User: Here are a Roadblock/LAMTOR2 domain-containing protein from candidate-phyla bacteria and a 73-residue minibinder.

Target: MDVLDKIPGIIGYATVKAEDGSVEEVKGSSATALADLTAYFSSAGEAIKDNLDMGKLKYISLTYGSNRLVILPYEDKFLGLEIEREKDPQEIIERLGEPVVAEKPPVEVPRNLSSKVHQINLLVHEFGAEVDKEHWLDLLNQSLSVLGRDIAPIIGVVEGELAFKESPPIEKEDDFSQALRYIVDFLVKKAVEEMGSSQARARVQAVIEKMR

Starting design: MKTLYAEFENGVIEVDLDGEIVDESKYKEYVKEAKEEGNPIYLSLDAFVAILREAGIEYEDFEELFDRYLSSR

How does the binder sit?

Model: All structures and binding effects here are computed, not measured. The binder's first strand pairs with the target's strand around Lys58 to Thr63. Its second helix lies against target Ala44 to Leu52, and its third covers target Leu37, Tyr40 and Tyr64. This is our initial working design, and mutations always name binder residues.

User: The first step is Phe8→Tyr/Tyr69→Trp. Phe8 nestles among target Ile48, Lys49, Met54, Lys56 and Leu57. Tyr69 lies against target Ala33, Leu37 and Leu69 and hydrogen-bonds to Tyr64 and Glu82. True or false: this would cost some predicted binding.

Model: False; predicted binding is about the same, and the working design stays. Tyr8 keeps most of the packing and hydrogen-bonds to the target's Gly45 backbone. Trp69 gives up the hydrogen bonds but reaches target Leu34 and Asn67. Both sites seem to accept another aromatic ring.

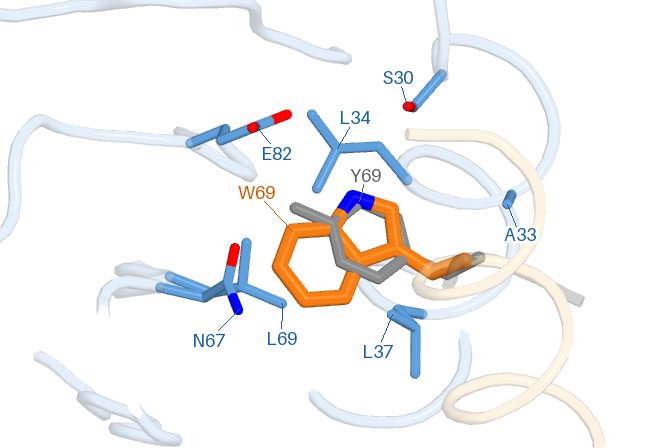
Tyr69→Trp near target Leu34, Leu37 and Glu82, with the old side chain gray, the new one orange and target residues blue. Here and below, any dashes link polar atoms that lie close in one sampled model; the discussion ignores those that don't recur across predictions.

User: Next is Phe8→Asp/Leu70→Val. Phe8 occupies that pocket, and Leu70 touches target Tyr64. Is the change predicted to be favourable?

Model: No, strongly unfavourable. Val70 still touches target Tyr64, but Asp8 keeps only a backbone hydrogen bond to target Lys58. The binder shifts and loses its strand pairing with target Thr63. A small charged group is probably a poor substitute for a ring in a largely greasy pocket.

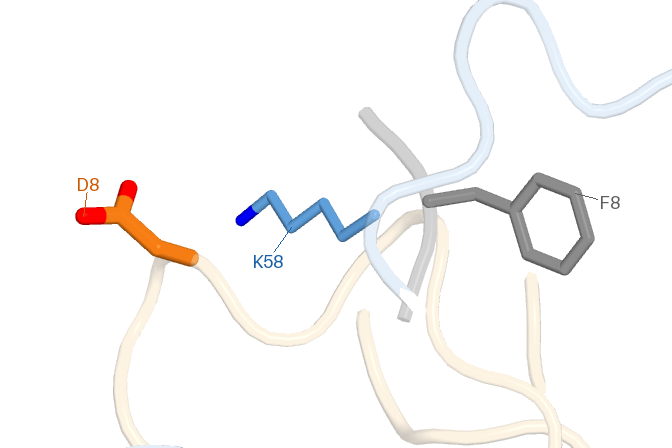
Phe8→Asp beside target Lys58, with the old binder overlaid on the new pose.

User: In Thr3→Tyr/Arg73→Gln, Thr3 pairs through its backbone with target Thr63, and Arg73 forms a salt bridge with target Glu82. Does this variant lose predicted affinity?

Model: No, it gains predicted affinity and becomes the working design. Tyr3 keeps the backbone pairing, and Gln73 hydrogen-bonds to target Glu82. These similar contacts don't explain the gain, and neither mutation can be credited alone.

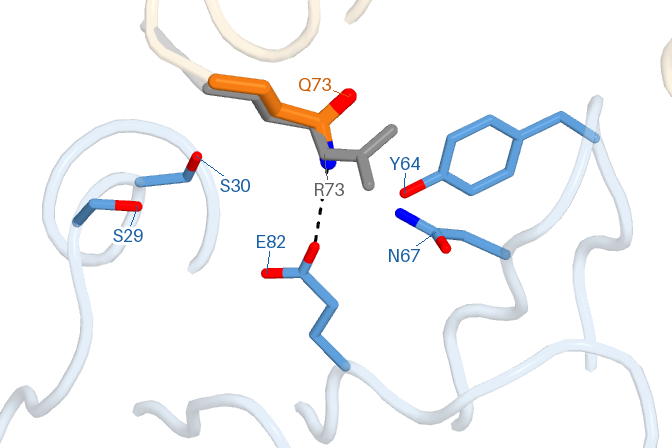
Arg73→Gln near target Ser30, Asn67 and Glu82.

User: Take Phe8→Tyr/Glu9→His. Beside Phe8's pocket, Glu9 rests on target Gly55 and Lys56 and hydrogen-bonds to the latter's backbone. Is the binder expected to stick better?

Model: No, predicted binding is much worse. Tyr8 only grazes target Gly55, His9 has no lasting contact, and binder Asn10 loses its backbone pairing with target Met54. Since Tyr8 is tolerated in the first step, His9 or the combination probably unsettles this turn.

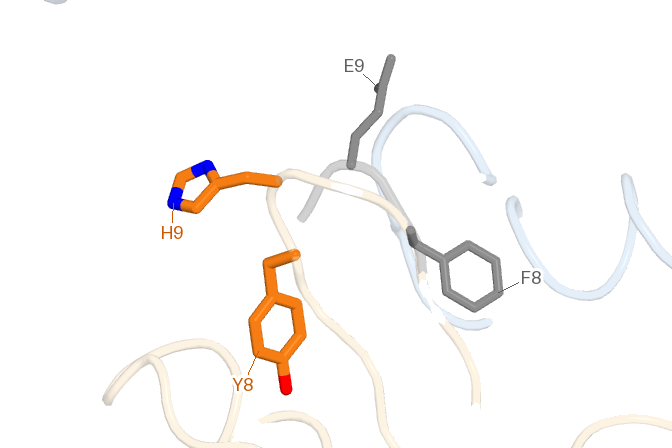
Phe8→Tyr/Glu9→His, with the old binder overlaid on the new pose and no target residue near enough to draw.

User: Phe8→Lys/Ser72→Val replaces the pocket ring and a serine hydrogen-bonded to target Ser30. If that were the only difference from the working design, would predicted binding remain the same?

Model: No, it would fall sharply. Val72 touches target Ser30 without the hydrogen bond, Lys8 finds no stable partner, and the binder shifts. As with aspartate, a charge at position 8 is the likely problem, here perhaps aggravated by the target's nearby lysines.

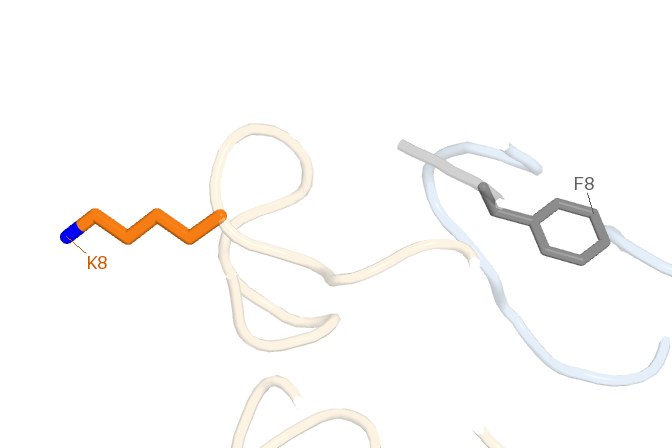
Phe8→Lys, with the old binder overlaid on the new pose and no target residue near enough to draw.

User: Now Ile57→Ser/Leu65→Ile. Ile57 lies on target Tyr40 and Ser43, and Leu65 on target Asp36, Leu37 and Tyr40. Does this undermine the working design's predicted binding?

Model: Yes, it does. Ser57 only skims the surface, and Ile65 keeps target Asp36 and Leu37 but loses Tyr40. Both mutations take nonpolar cover from that ring, which plausibly explains the decline.

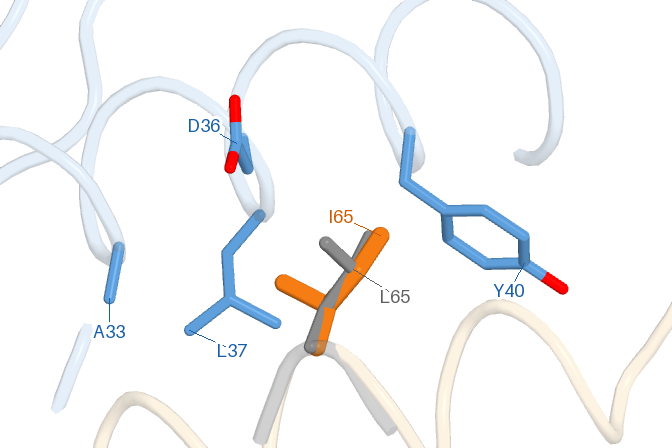
Leu65→Ile beside target Asp36, Leu37 and Tyr40.

User: In Glu9→Asn/Leu52→Ile, Glu9 holds target Gly55 and Lys56, while binder Leu52 touches target Ala44. True or false: some predicted binding would be lost.

Model: False; it is roughly retained, and the working design stands. Asn9 preserves the backbone pairing with target Lys56, and Ile52 still meets target Ala44. That pairing, absent in the His9 variant, may matter more than glutamate's charge.

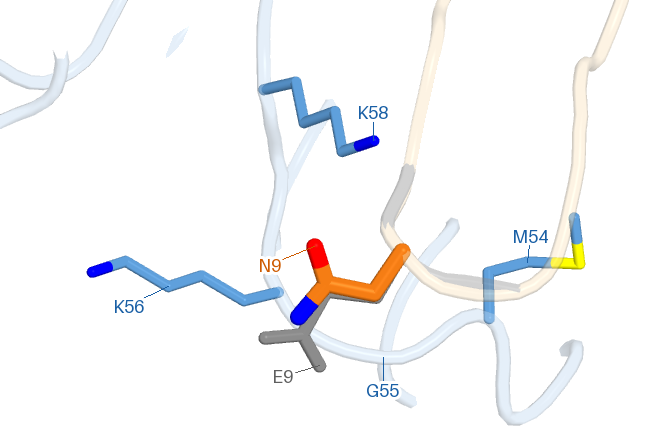
Glu9→Asn near target Met54, Gly55 and Lys56.

User: Consider Leu43→Ala/Tyr69→Trp. Leu43 only brushes target Leu52, while Tyr69 packs and hydrogen-bonds around target Tyr64 and Glu82. Is this favourable in the predictions?

Model: No, markedly unfavourable. Ala43 has no consistent target contact, while Trp69 makes the same contacts as in the first step, where it is tolerated. That casts suspicion on Ala43, perhaps through lost support within the binder, though the contacts don't settle it.

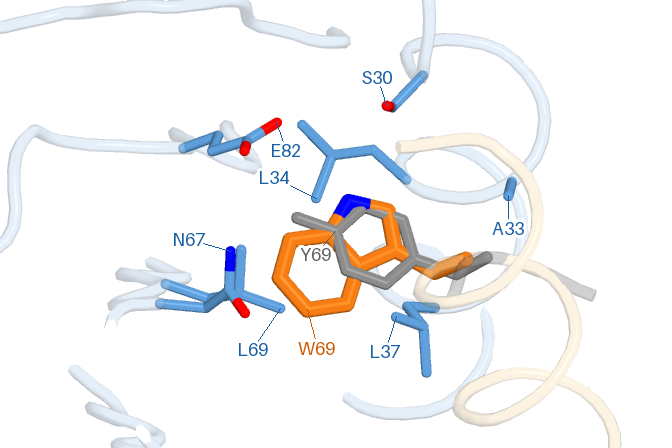
Tyr69→Trp among target Ala33, Leu34, Leu37 and Leu69.

User: With Tyr69→Phe/Gln73→Arg, both old residues hydrogen-bond to target Glu82, and Tyr69 also to target Tyr64. Does the variant lose computed affinity?

Model: No, computed affinity is essentially preserved, so nothing is carried forward. Phe69 keeps the ring packing without those hydrogen bonds. Arg73 restores the salt bridge to target Glu82 and makes a backbone hydrogen bond to target Ser30. The hydroxyl looks dispensable, unless arginine is compensating.

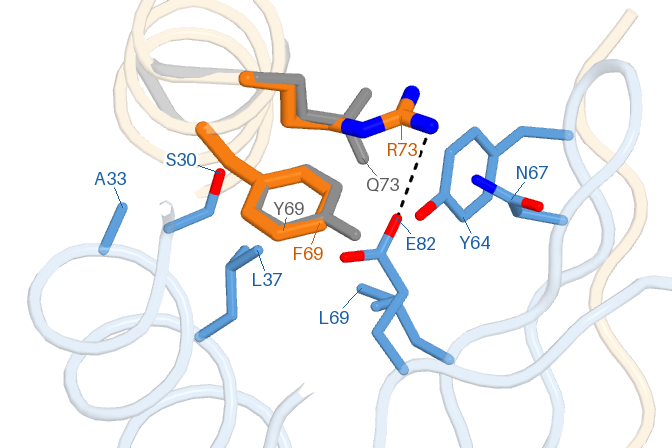
Tyr69→Phe/Gln73→Arg around target Ser30, Tyr64 and Glu82.

User: Then there is Ala6→Met/Phe8→Arg. Ala6 lightly touches target Tyr59 and Ile60, and Phe8 fills the pocket by target Ile48. Does this improve modelled binding?

Model: No, modelled binding is far worse. Neither new residue keeps a steady hold on the target, and binder Lys35 comes off target Met54. Met6 may contribute, but the result fits the other charged replacements of Phe8.

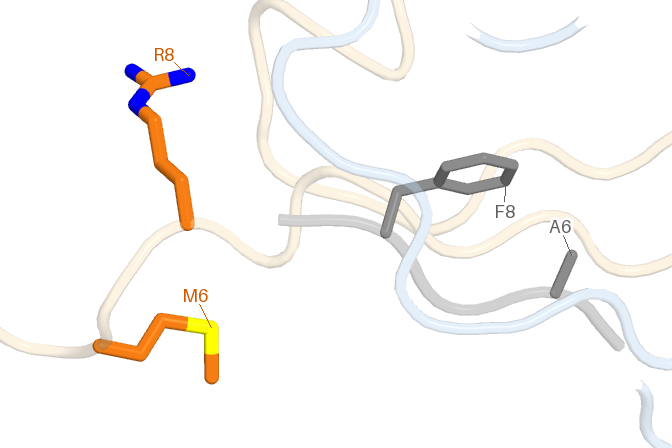
Ala6→Met/Phe8→Arg, with the old binder overlaid on the new pose and no target residue near enough to draw.

User: In Glu54→Ala/Tyr59→Ile, Glu54 hydrogen-bonds to target Asn51, and binder Tyr59 grazes target Tyr40. With only these differences, would predicted binding stay the same?

Model: No, it would decrease. Ala54 cannot make that hydrogen bond, and Ile59 remains at the margin. Binder Phe62 also leaves target Leu37 and Leu62, so either the lost bond or disturbed packing of the third helix could be responsible.

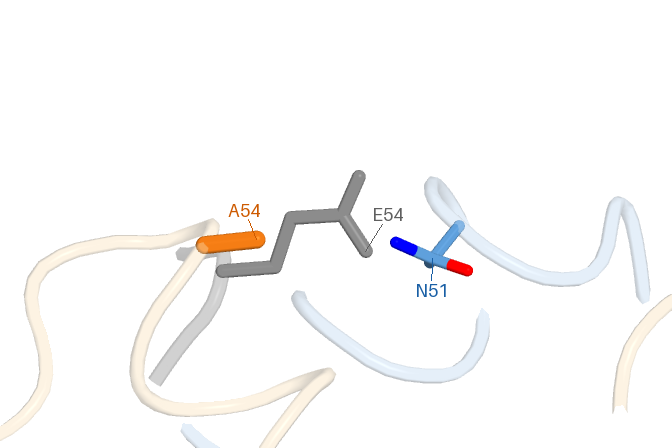
Glu54→Ala beside target Asn51.

User: What about Lys2→Arg/Ile51→Val? Lys2 skims target Leu62, Thr63 and Tyr64, and Ile51 sits against target Ile48, Asn51 and Leu52. Does this undermine the predicted interaction?

Model: No, it builds on it and becomes the working design. Arg2 stays peripheral. Val51 keeps target Ile48 and Leu52 and makes a backbone hydrogen bond to Asn51. The smaller side chain may seat the helix better, but its effect isn't separated from Arg2's.

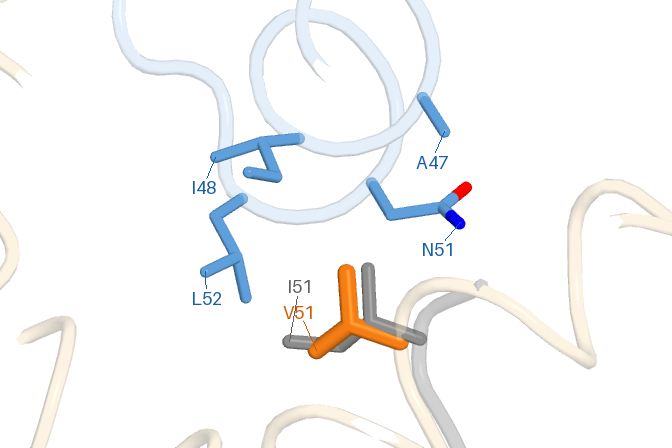
Ile51→Val near target Ile48, Asn51 and Leu52.

User: For Val15→Thr/Tyr69→Phe, Val15 has no regular target contact, and Tyr69 has its packing and hydrogen bonds to target Tyr64 and Glu82. True or false: this would cost predicted binding.

Model: False; predicted binding holds about level, leaving the working design unchanged. Thr15 stays off the interface, and Phe69 keeps the same packing partners. With no Arg73 to compensate, this strengthens the inference that the ring matters more than its hydroxyl.

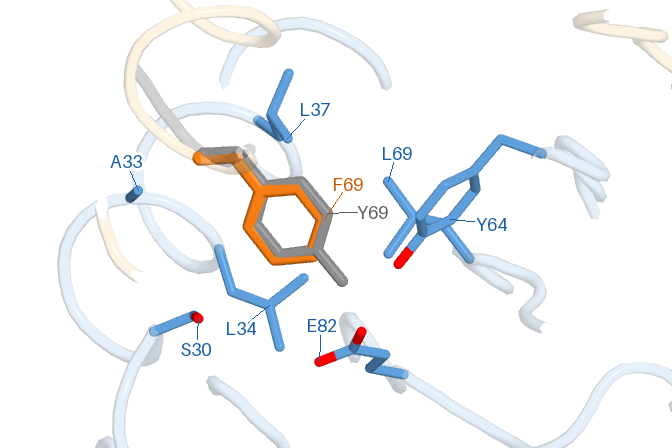
Tyr69→Phe among target Leu34, Leu37, Tyr64 and Glu82.

User: In Asp61→Tyr/Tyr69→Phe, Asp61 rests on target Tyr40, and Tyr69 again spans target Leu37, Tyr64 and Glu82. Is that expected to favour binding?

Model: It is predicted to be neutral, and isn't adopted. Tyr61 also rests on target Tyr40, and Phe69 packs as before. The larger residue at 61 reaches no new partner, which may be why it adds nothing.

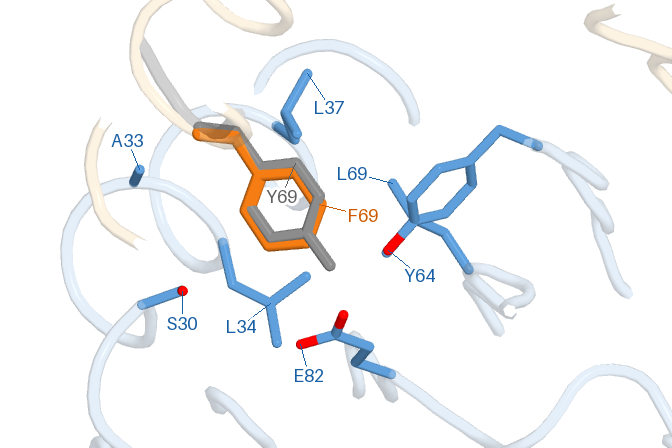
Tyr69→Phe near target Ala33, Leu37, Tyr64 and Leu69.

User: Take Lys35→Glu/Tyr59→Val. Lys35 hydrogen-bonds to the backbone of target Leu52 and Asp53 and lies on Met54, while binder Tyr59 brushes target Tyr40. Does this variant lose predicted affinity?

Model: Yes, a great deal. Glu35 loses those contacts, probably because a carboxylate cannot donate hydrogen bonds to backbone carbonyls as lysine does. Val59 remains marginal, but binder Phe62 again leaves target Leu37 and Leu62, so both mutations may contribute.

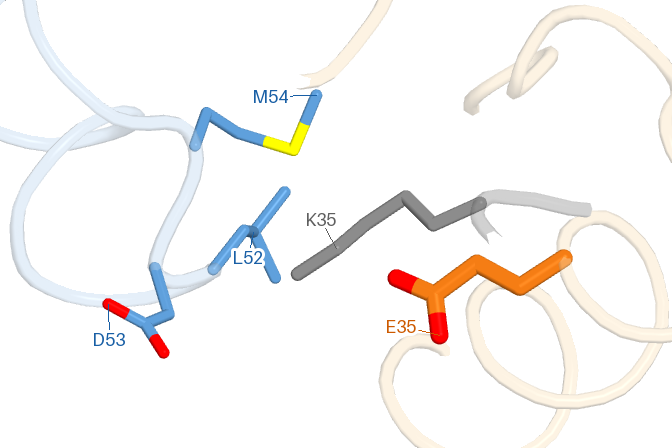
Lys35→Glu by target Leu52, Asp53 and Met54.

User: In Tyr59→Arg/Leu65→Met, binder Tyr59 has that light touch on target Tyr40, and Leu65 covers target Asp36, Leu37 and Tyr40. Is the binder predicted to stick better?

Model: No, predicted binding is much worse. Met65 keeps leucine's partners, Arg59 makes no lasting contact, and binder Phe62 loses target Leu37 and Leu62. That loss accompanies every replacement of Tyr59, suggesting it helps position the third helix, although it is never mutated alone.

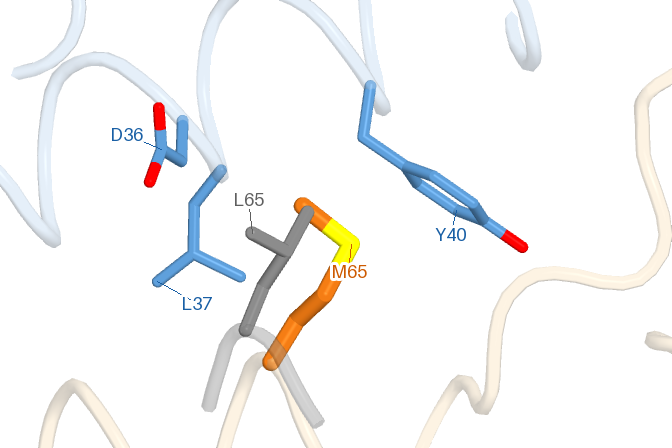
Leu65→Met against target Asp36, Leu37 and Tyr40.

User: Which design comes out best overall?

Model: The one carrying Lys2→Arg/Thr3→Tyr/Ile51→Val/Arg73→Gln. It is predicted to bind better than the starting design, with a confidently modelled interface.

Final design: MRYLYAEFENGVIEVDLDGEIVDESKYKEYVKEAKEEGNPIYLSLDAFVAVLREAGIEYEDFEELFDRYLSSQ

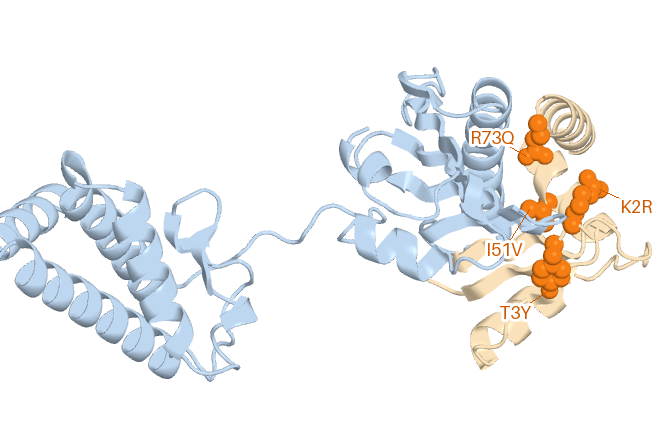
The final complex, with the target pale blue, the binder pale orange and side chains that differ from the start as orange spheres.

User: What does this target want from a binder?

Model: The predictions favour backbone pairing along the target's exposed strand and adjoining loop, through binder positions 3, 5, 7, 9 and 10. They favour an aromatic residue at 8, most dependably phenylalanine, in the pocket by target Ile48, Met54 and Leu57. Nearby, binder Lys35 supplies hydrogen bonds to the target's backbone, and Val51 offers compact nonpolar packing.

Around target Leu37 and Tyr40, they favour hydrophobic cover from binder Ile57, Phe62 and Leu65. Position 69 suits an aromatic ring, with the hydroxyl optional, and either glutamine or arginine at 73 can meet target Glu82.

They argue against a charge at 8, histidine at 9, glutamate at 35 and stripping cover from target Tyr40. Binder Leu43 and Tyr59 also look worth keeping despite their slight target contact. Because the mutations come in pairs, each of these preferences remains an inference.